# An antibody Fv against a Sphingobacterium monooxygenase

The starting design is an antibody Fv that sits with both its heavy chain (HC) and light chain (LC) against an antibiotic biosynthesis monooxygenase from Sphingobacterium. All structures and binding effects here are computed, not measured.

Target: MKIITRIWHGITKKEDADAYLNYLFDTGIKDYRSIKGNLSTKVLRRIDHDICHFMAITEWDSVNSIQEFAGETFEKARYYKEDKKYLLEFEEYVTHFETYVID

Starting design: VH: QVQLVQSGAEVKKPGASVKVSCKGSGYDFEEYDMHWVRQAPGQRLEWIGEIEPIIDLIKYNQKFKGRVTLTVDISASTAYMELSSLRSEDTAVYYCARNTGKALMAIWGQGTLVTVSS VL: DVVMTQSPLSLPVTPGEPASISCRSSQSVVTIFGASRVNWYLQKPGQSPQLLIYGASKRASGVPDRFSGSGSGTDFTLKISRVEAEDVGVYYCMQHLFEPYTFGQGTKVEIK

Numbering is sequential along each chain, and residues without an HC or LC label are the target's.

Target Glu72 is held by HC CDR3 and several LC residues. LC Phe33 rests on a largely hydrophobic patch of Ile4, Val63, Phe74, His96 and Phe97. Acidic HC side chains pair with Lys76 and Lys84, while HC Ile54 and HC Ile55 cover Tyr79, Tyr80 and Phe90. Each variant is made from, and compared with, the baseline: the best design so far.

## The hydrophobic patch and the Lys81 edge

With HC p.Asp28Tyr/LC p.Phe33Pro, predicted binding is weaker. HC Tyr28 leans on Lys81, which the aspartate only grazes, but LC Pro33 keeps just Val63 from the hydrophobic patch. Uncovering that surface is the likely cost.

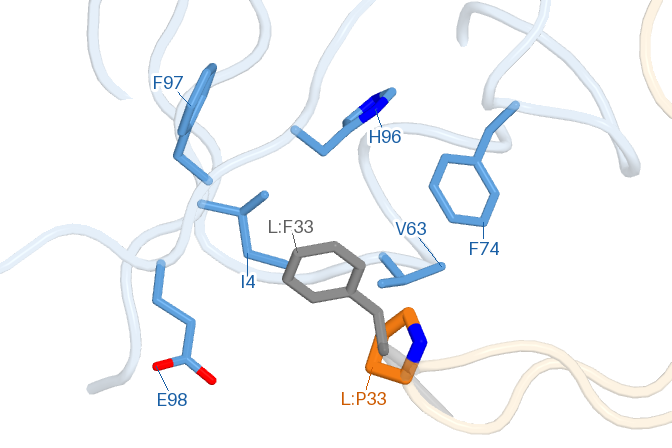
LC p.Phe33Pro beside Val63, Phe74 and His96, with the old side chain gray, the new one orange and target residues blue. Dashes in these pictures mark polar contacts in a single prediction; the description keeps to bonds found in a majority of the models.

HC p.Glu30Arg/HC p.Gly101Pro/LC p.Tyr54His is inferior by the score. HC Arg30 gives up the Lys84 salt bridge and brings positive charge near Lys81. HC Pro101 loses the backbone hydrogen bond to Gly71, and Glu72 loses its bonds to HC Lys102 and LC Asn39, though LC His54 still lies against it. Both charge and loop geometry may contribute.

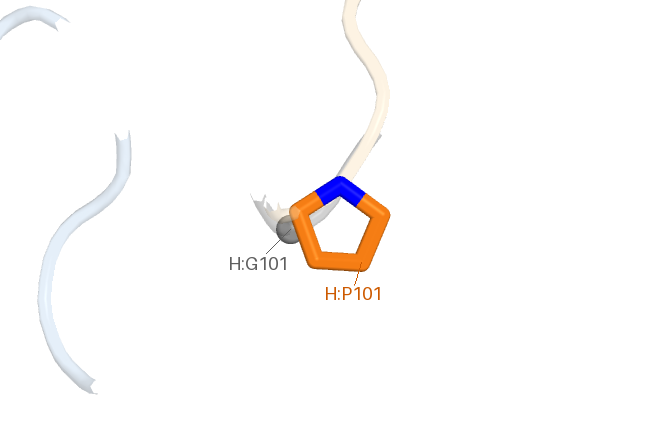
HC p.Gly101Pro, with no target residue near enough to draw.

LC p.Phe33Leu/LC p.Asn39Ser leaves computed binding about level. LC Leu33 lets go of Ile4 and Phe97 but keeps Val63, Phe74 and target His96, suggesting that an aromatic ring is not essential. LC Ser39 drops the hydrogen bond to Glu72. The baseline stays.

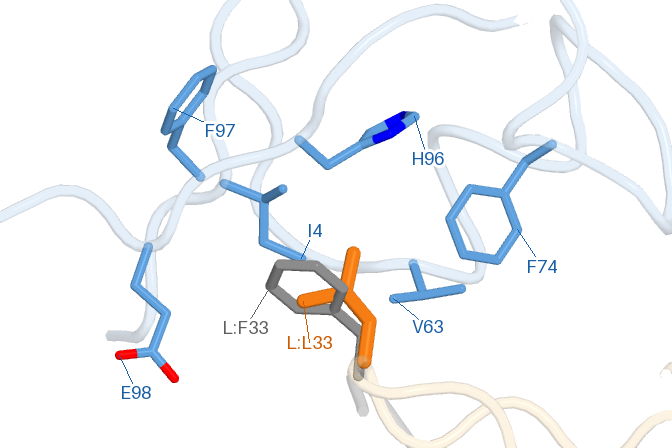
LC p.Phe33Leu at the patch around Val63, Phe74 and Phe97.

HC p.Asp28Tyr/LC p.Glu99Val makes little predicted difference. HC Tyr28 again meets Lys81, and LC position 99 has no lasting target contact either way. This points toward LC Pro33 as the liability in the first variant.

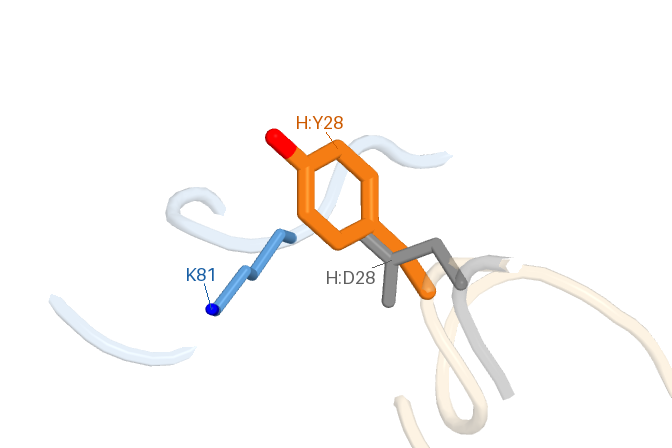
HC p.Asp28Tyr next to Lys81.

## The light chain from Gln67 to Glu75

LC p.Gly55His is predicted to diminish binding. The histidine keeps the backbone bond to Glu72 and adds both packing and a hydrogen bond with Gln67. These contacts do not explain the decline.

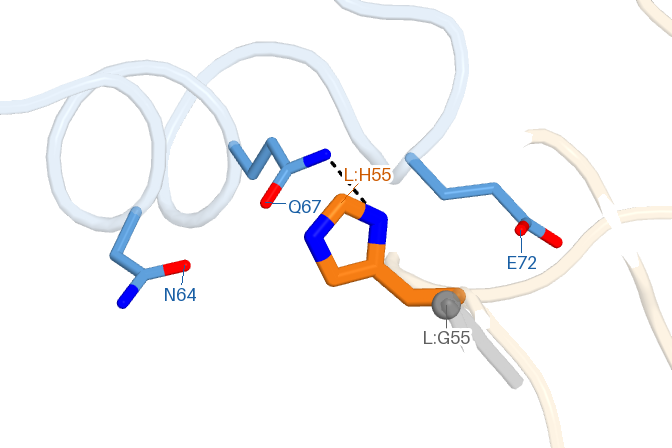
LC p.Gly55His among Asn64, Gln67 and Glu72.

LC p.Thr31Asn/LC p.Phe33Trp is predicted to bind more tightly and becomes the baseline. Where threonine merely brushes Phe74, LC Asn31 hydrogen-bonds to Glu75. The larger ring of LC Trp33 covers the same patch as phenylalanine and extends to Glu98. Elsewhere, HC Glu31 engages Tyr80 and the Lys81 backbone. Either edit, or both, could supply the gain.

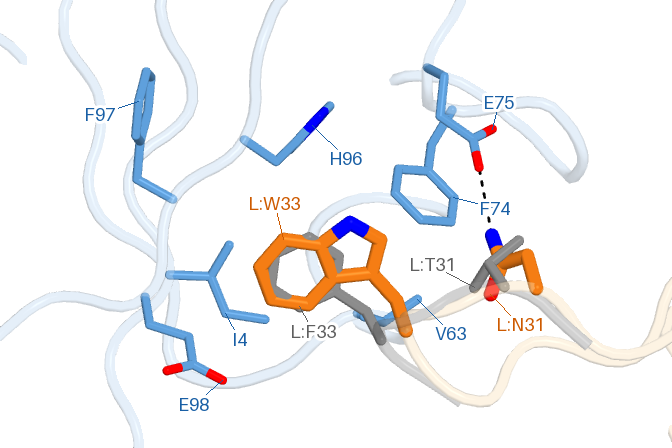
LC p.Thr31Asn/LC p.Phe33Trp with Phe74, Glu75, Phe97 and Glu98.

## Around the Glu72 loop

For HC p.Leu104Ile/LC p.His96Phe, predicted binding holds steady, and neither edit is kept. HC Ile104 preserves the backbone bond to Glu72. LC Phe96 still touches Glu72 but trades its hydrogen bond for packing against Thr73, perhaps an even exchange.

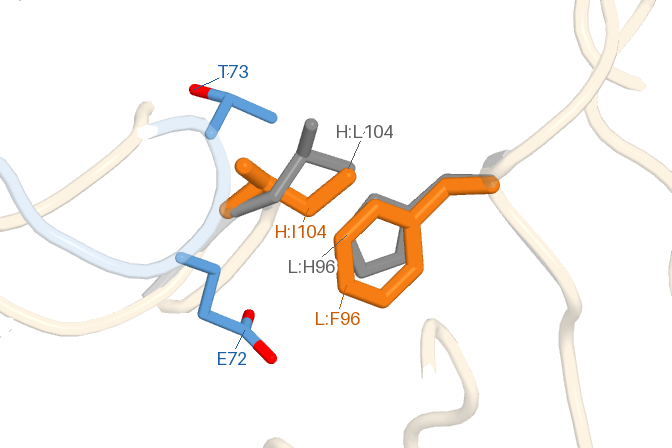
HC p.Leu104Ile/LC p.His96Phe beside Glu72 and Thr73.

With HC p.Leu104Arg/LC p.Trp33Tyr/LC p.His96Trp, computed binding goes down sharply. The complex cannot be modelled reliably, so there are no new contacts to read. Larger side chains may crowd the space around Glu72, but no single edit can be blamed.

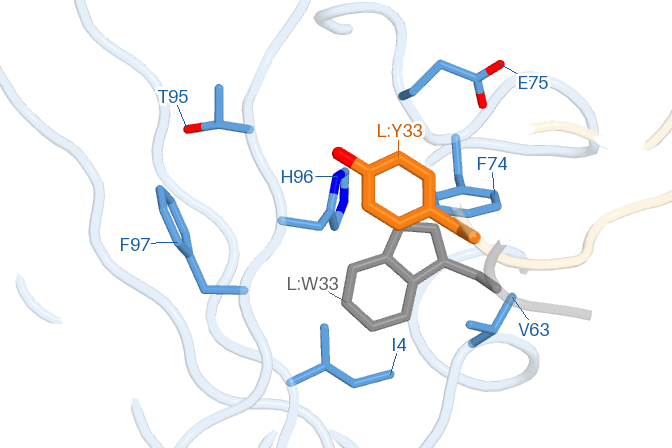
LC p.Trp33Tyr with target residues including Val63, Phe74 and Phe97.

HC p.Glu31Asp/HC p.Gly101Glu/LC p.Ala56Val is predicted to bind more weakly. The shorter HC Asp31 no longer holds Tyr80 or Lys81, and LC position 56 stays out of contact. HC Glu101 retains the backbone bond to Gly71 but adds an acid near an acidic loop. Lost reach and added charge are both plausible causes.

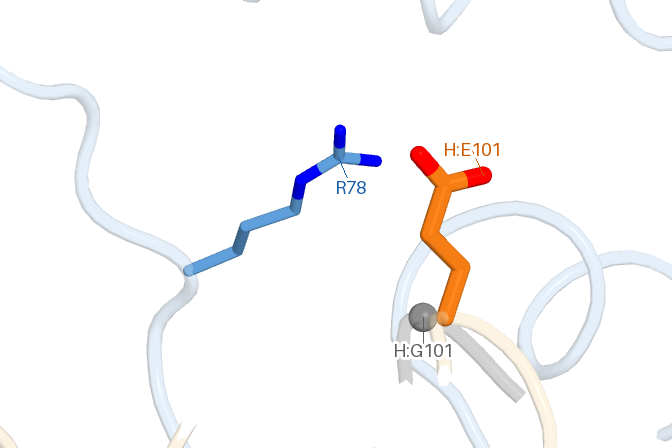
HC p.Gly101Glu near Arg78.

LC p.Arg37Lys is superior by the score and is carried forward. Lysine preserves the Glu75 salt bridge and the hydrogen bond to the Glu72 backbone. Packing against Thr73 disappears, as does the salt bridge from HC Asp33 to Lys76. The slimmer cation may fit more easily, but the contacts offer no clear reason.

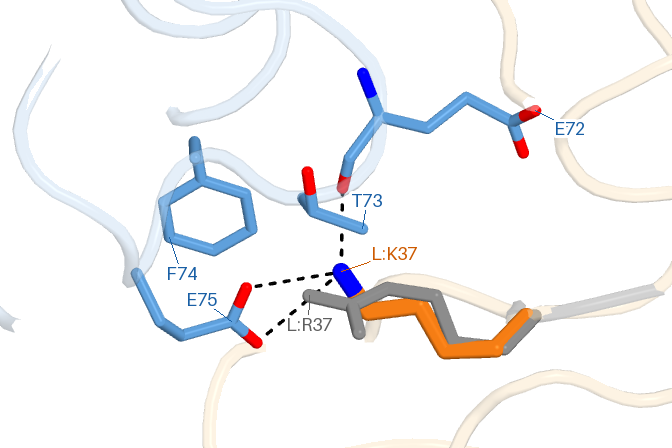
LC p.Arg37Lys along Glu72, Thr73, Phe74 and Glu75.

After LC p.Tyr54Glu, predicted binding is weaker. This framework position lies against Glu72, so replacing the neutral ring with a carboxylate probably introduces repulsion. Hydrogen bonds from HC Gly101 to Gly71 and from LC Lys58 to Gln67 also vanish.

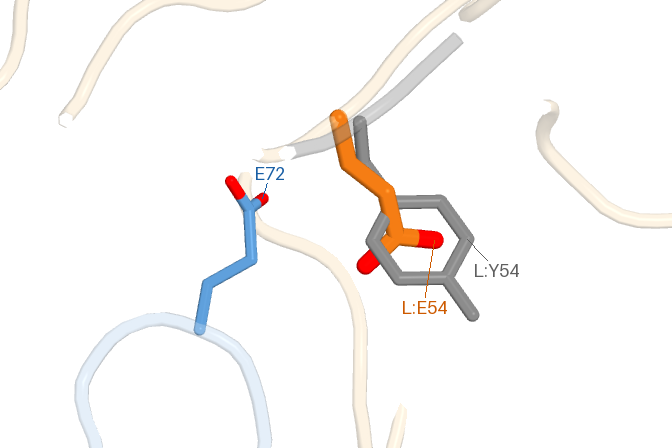
LC p.Tyr54Glu facing Glu72.

## The lysine-facing loops and the Phe74 surface

HC p.Asp28Tyr alone has no clear effect on computed binding. The ring settles more fully on Lys81 and HC Asp33 regains Lys76, but HC Glu30 loses its salt bridge to Lys84. The gains and losses may cancel.

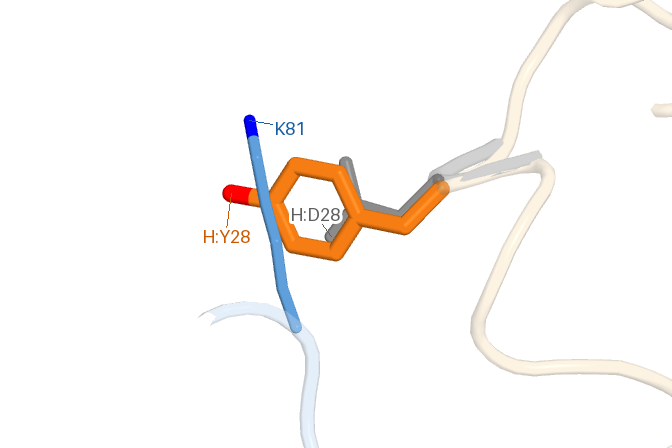
HC p.Asp28Tyr alongside Lys81.

HC p.Glu52Ile/LC p.Ala35Val/LC p.Phe98Gln is about equal by the score and is not adopted. HC Ile52 removes both a salt bridge to Lys76 and an unfavorable approach to Glu92, possibly a balanced trade. LC Val35 touches Phe74 as alanine does, and LC position 98 makes no stable contact before or after.

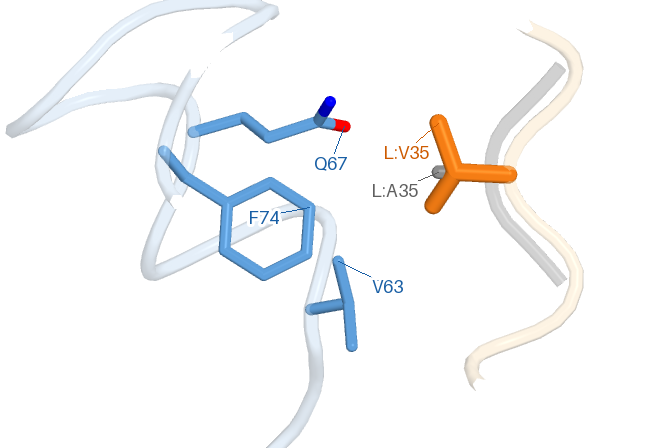
LC p.Ala35Val near Val63, Gln67 and Phe74.

LC p.Ile32Asp/LC p.Ala35Val/LC p.His96Phe is predicted to boost binding, and all three edits join the baseline. LC Val35 now reaches Val63 as well as Phe74, while LC Phe96 again swaps its Glu72 hydrogen bond for contact with Thr73. LC Asp32, like the isoleucine it replaces, has no persistent target partner. The valine and phenylalanine each appear in an earlier neutral variant, so the gain may depend on their combination or on an indirect effect of the aspartate.

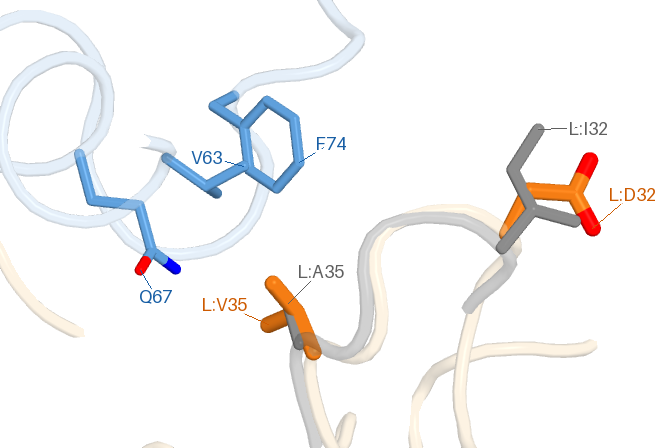
LC p.Ile32Asp/LC p.Ala35Val with Val63, Gln67 and Phe74.

## The heavy chain at Lys81 and Glu92

With HC p.Glu31Gln/HC p.Lys59Ala/LC p.Phe96Trp, computed binding goes down. HC Gln31 loses the bond to the Lys81 backbone, and HC Ala59 forfeits both the Glu92 salt bridge and the Tyr93 hydrogen bond. LC Trp96 keeps the same partners as phenylalanine. The missing polar contacts are a likely cause, though tryptophan's bulk could also matter.

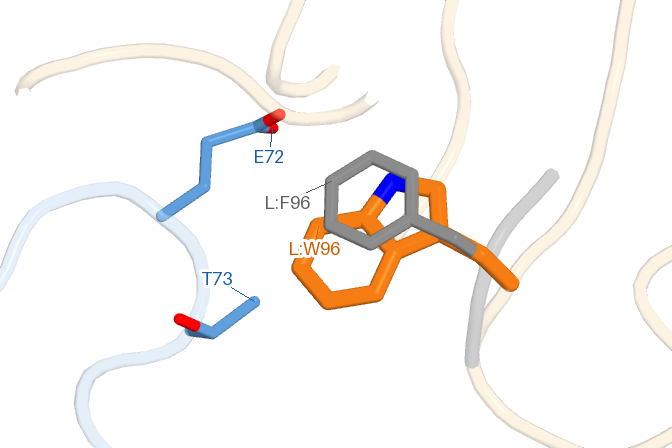
LC p.Phe96Trp beside Glu72 and Thr73.

HC p.Glu31Tyr/HC p.Leu57Val is predicted to bind about as tightly as the baseline, which stands. HC Tyr31 keeps the Lys81 contacts and adds Tyr80, suggesting that this position can do without a charge. The shorter HC Val57 only skims Glu92, where leucine rests against it.

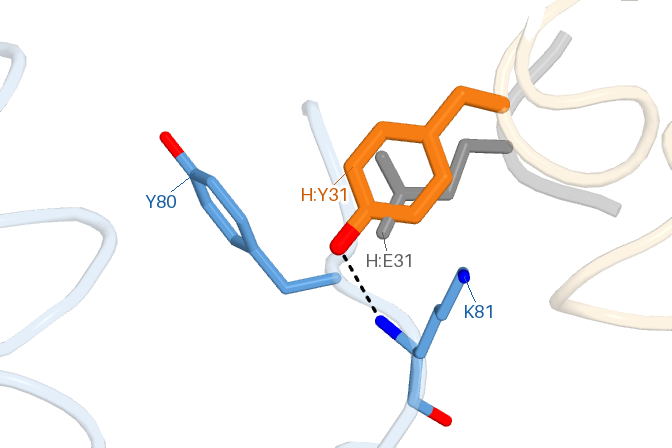
HC p.Glu31Tyr next to Tyr80 and Lys81.

## The whole interface

The best design carries LC p.Thr31Asn/p.Ile32Asp/p.Phe33Trp/p.Ala35Val/p.Arg37Lys/p.His96Phe with an unchanged HC. It is predicted to bind far more tightly than the start, and its interface is modelled with confidence.

Best design: VH: QVQLVQSGAEVKKPGASVKVSCKGSGYDFEEYDMHWVRQAPGQRLEWIGEIEPIIDLIKYNQKFKGRVTLTVDISASTAYMELSSLRSEDTAVYYCARNTGKALMAIWGQGTLVTVSS VL: DVVMTQSPLSLPVTPGEPASISCRSSQSVVNDWGVSKVNWYLQKPGQSPQLLIYGASKRASGVPDRFSGSGSGTDFTLKISRVEAEDVGVYYCMQFLFEPYTFGQGTKVEIK

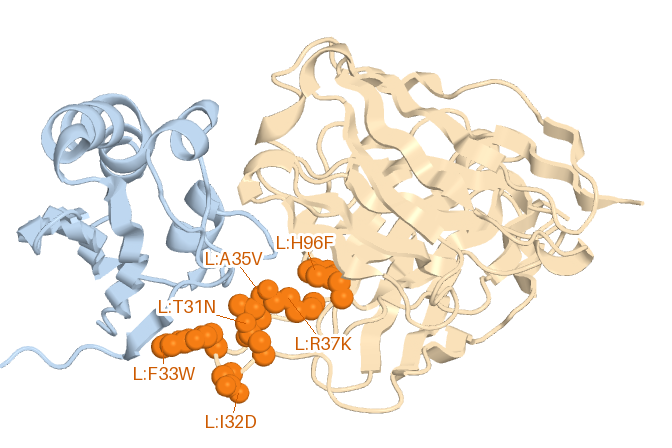
The whole complex, with the target pale blue, the binder pale orange and side chains that differ from the start as orange spheres.

The predictions favor a substantial hydrophobic side chain at LC 33 over the Val63 and Phe74 patch, with tryptophan there and valine at LC 35 in the best combination. Glu75 is well served by a hydrogen-bond donor at LC 31 and by lysine rather than arginine at LC 37. Around Gly71 and Glu72, they favor intact HC CDR3 backbone bonds, with tyrosine at LC 54 and phenylalanine at LC 96.

On the HC, the favored design keeps acids facing Lys76 and Lys84, isoleucines over Tyr79, a side chain at HC 31 that bonds to the Lys81 backbone, and HC Lys59 paired with Glu92.

The clearest things to avoid are glutamate at LC 54 and histidine at LC 55, each of which lowers predicted binding alone. Proline at LC 33, replacements for HC Gly101, arginine at HC 30 or HC 104, and tryptophan at LC 96 are also suspect, although they are tested only alongside other edits.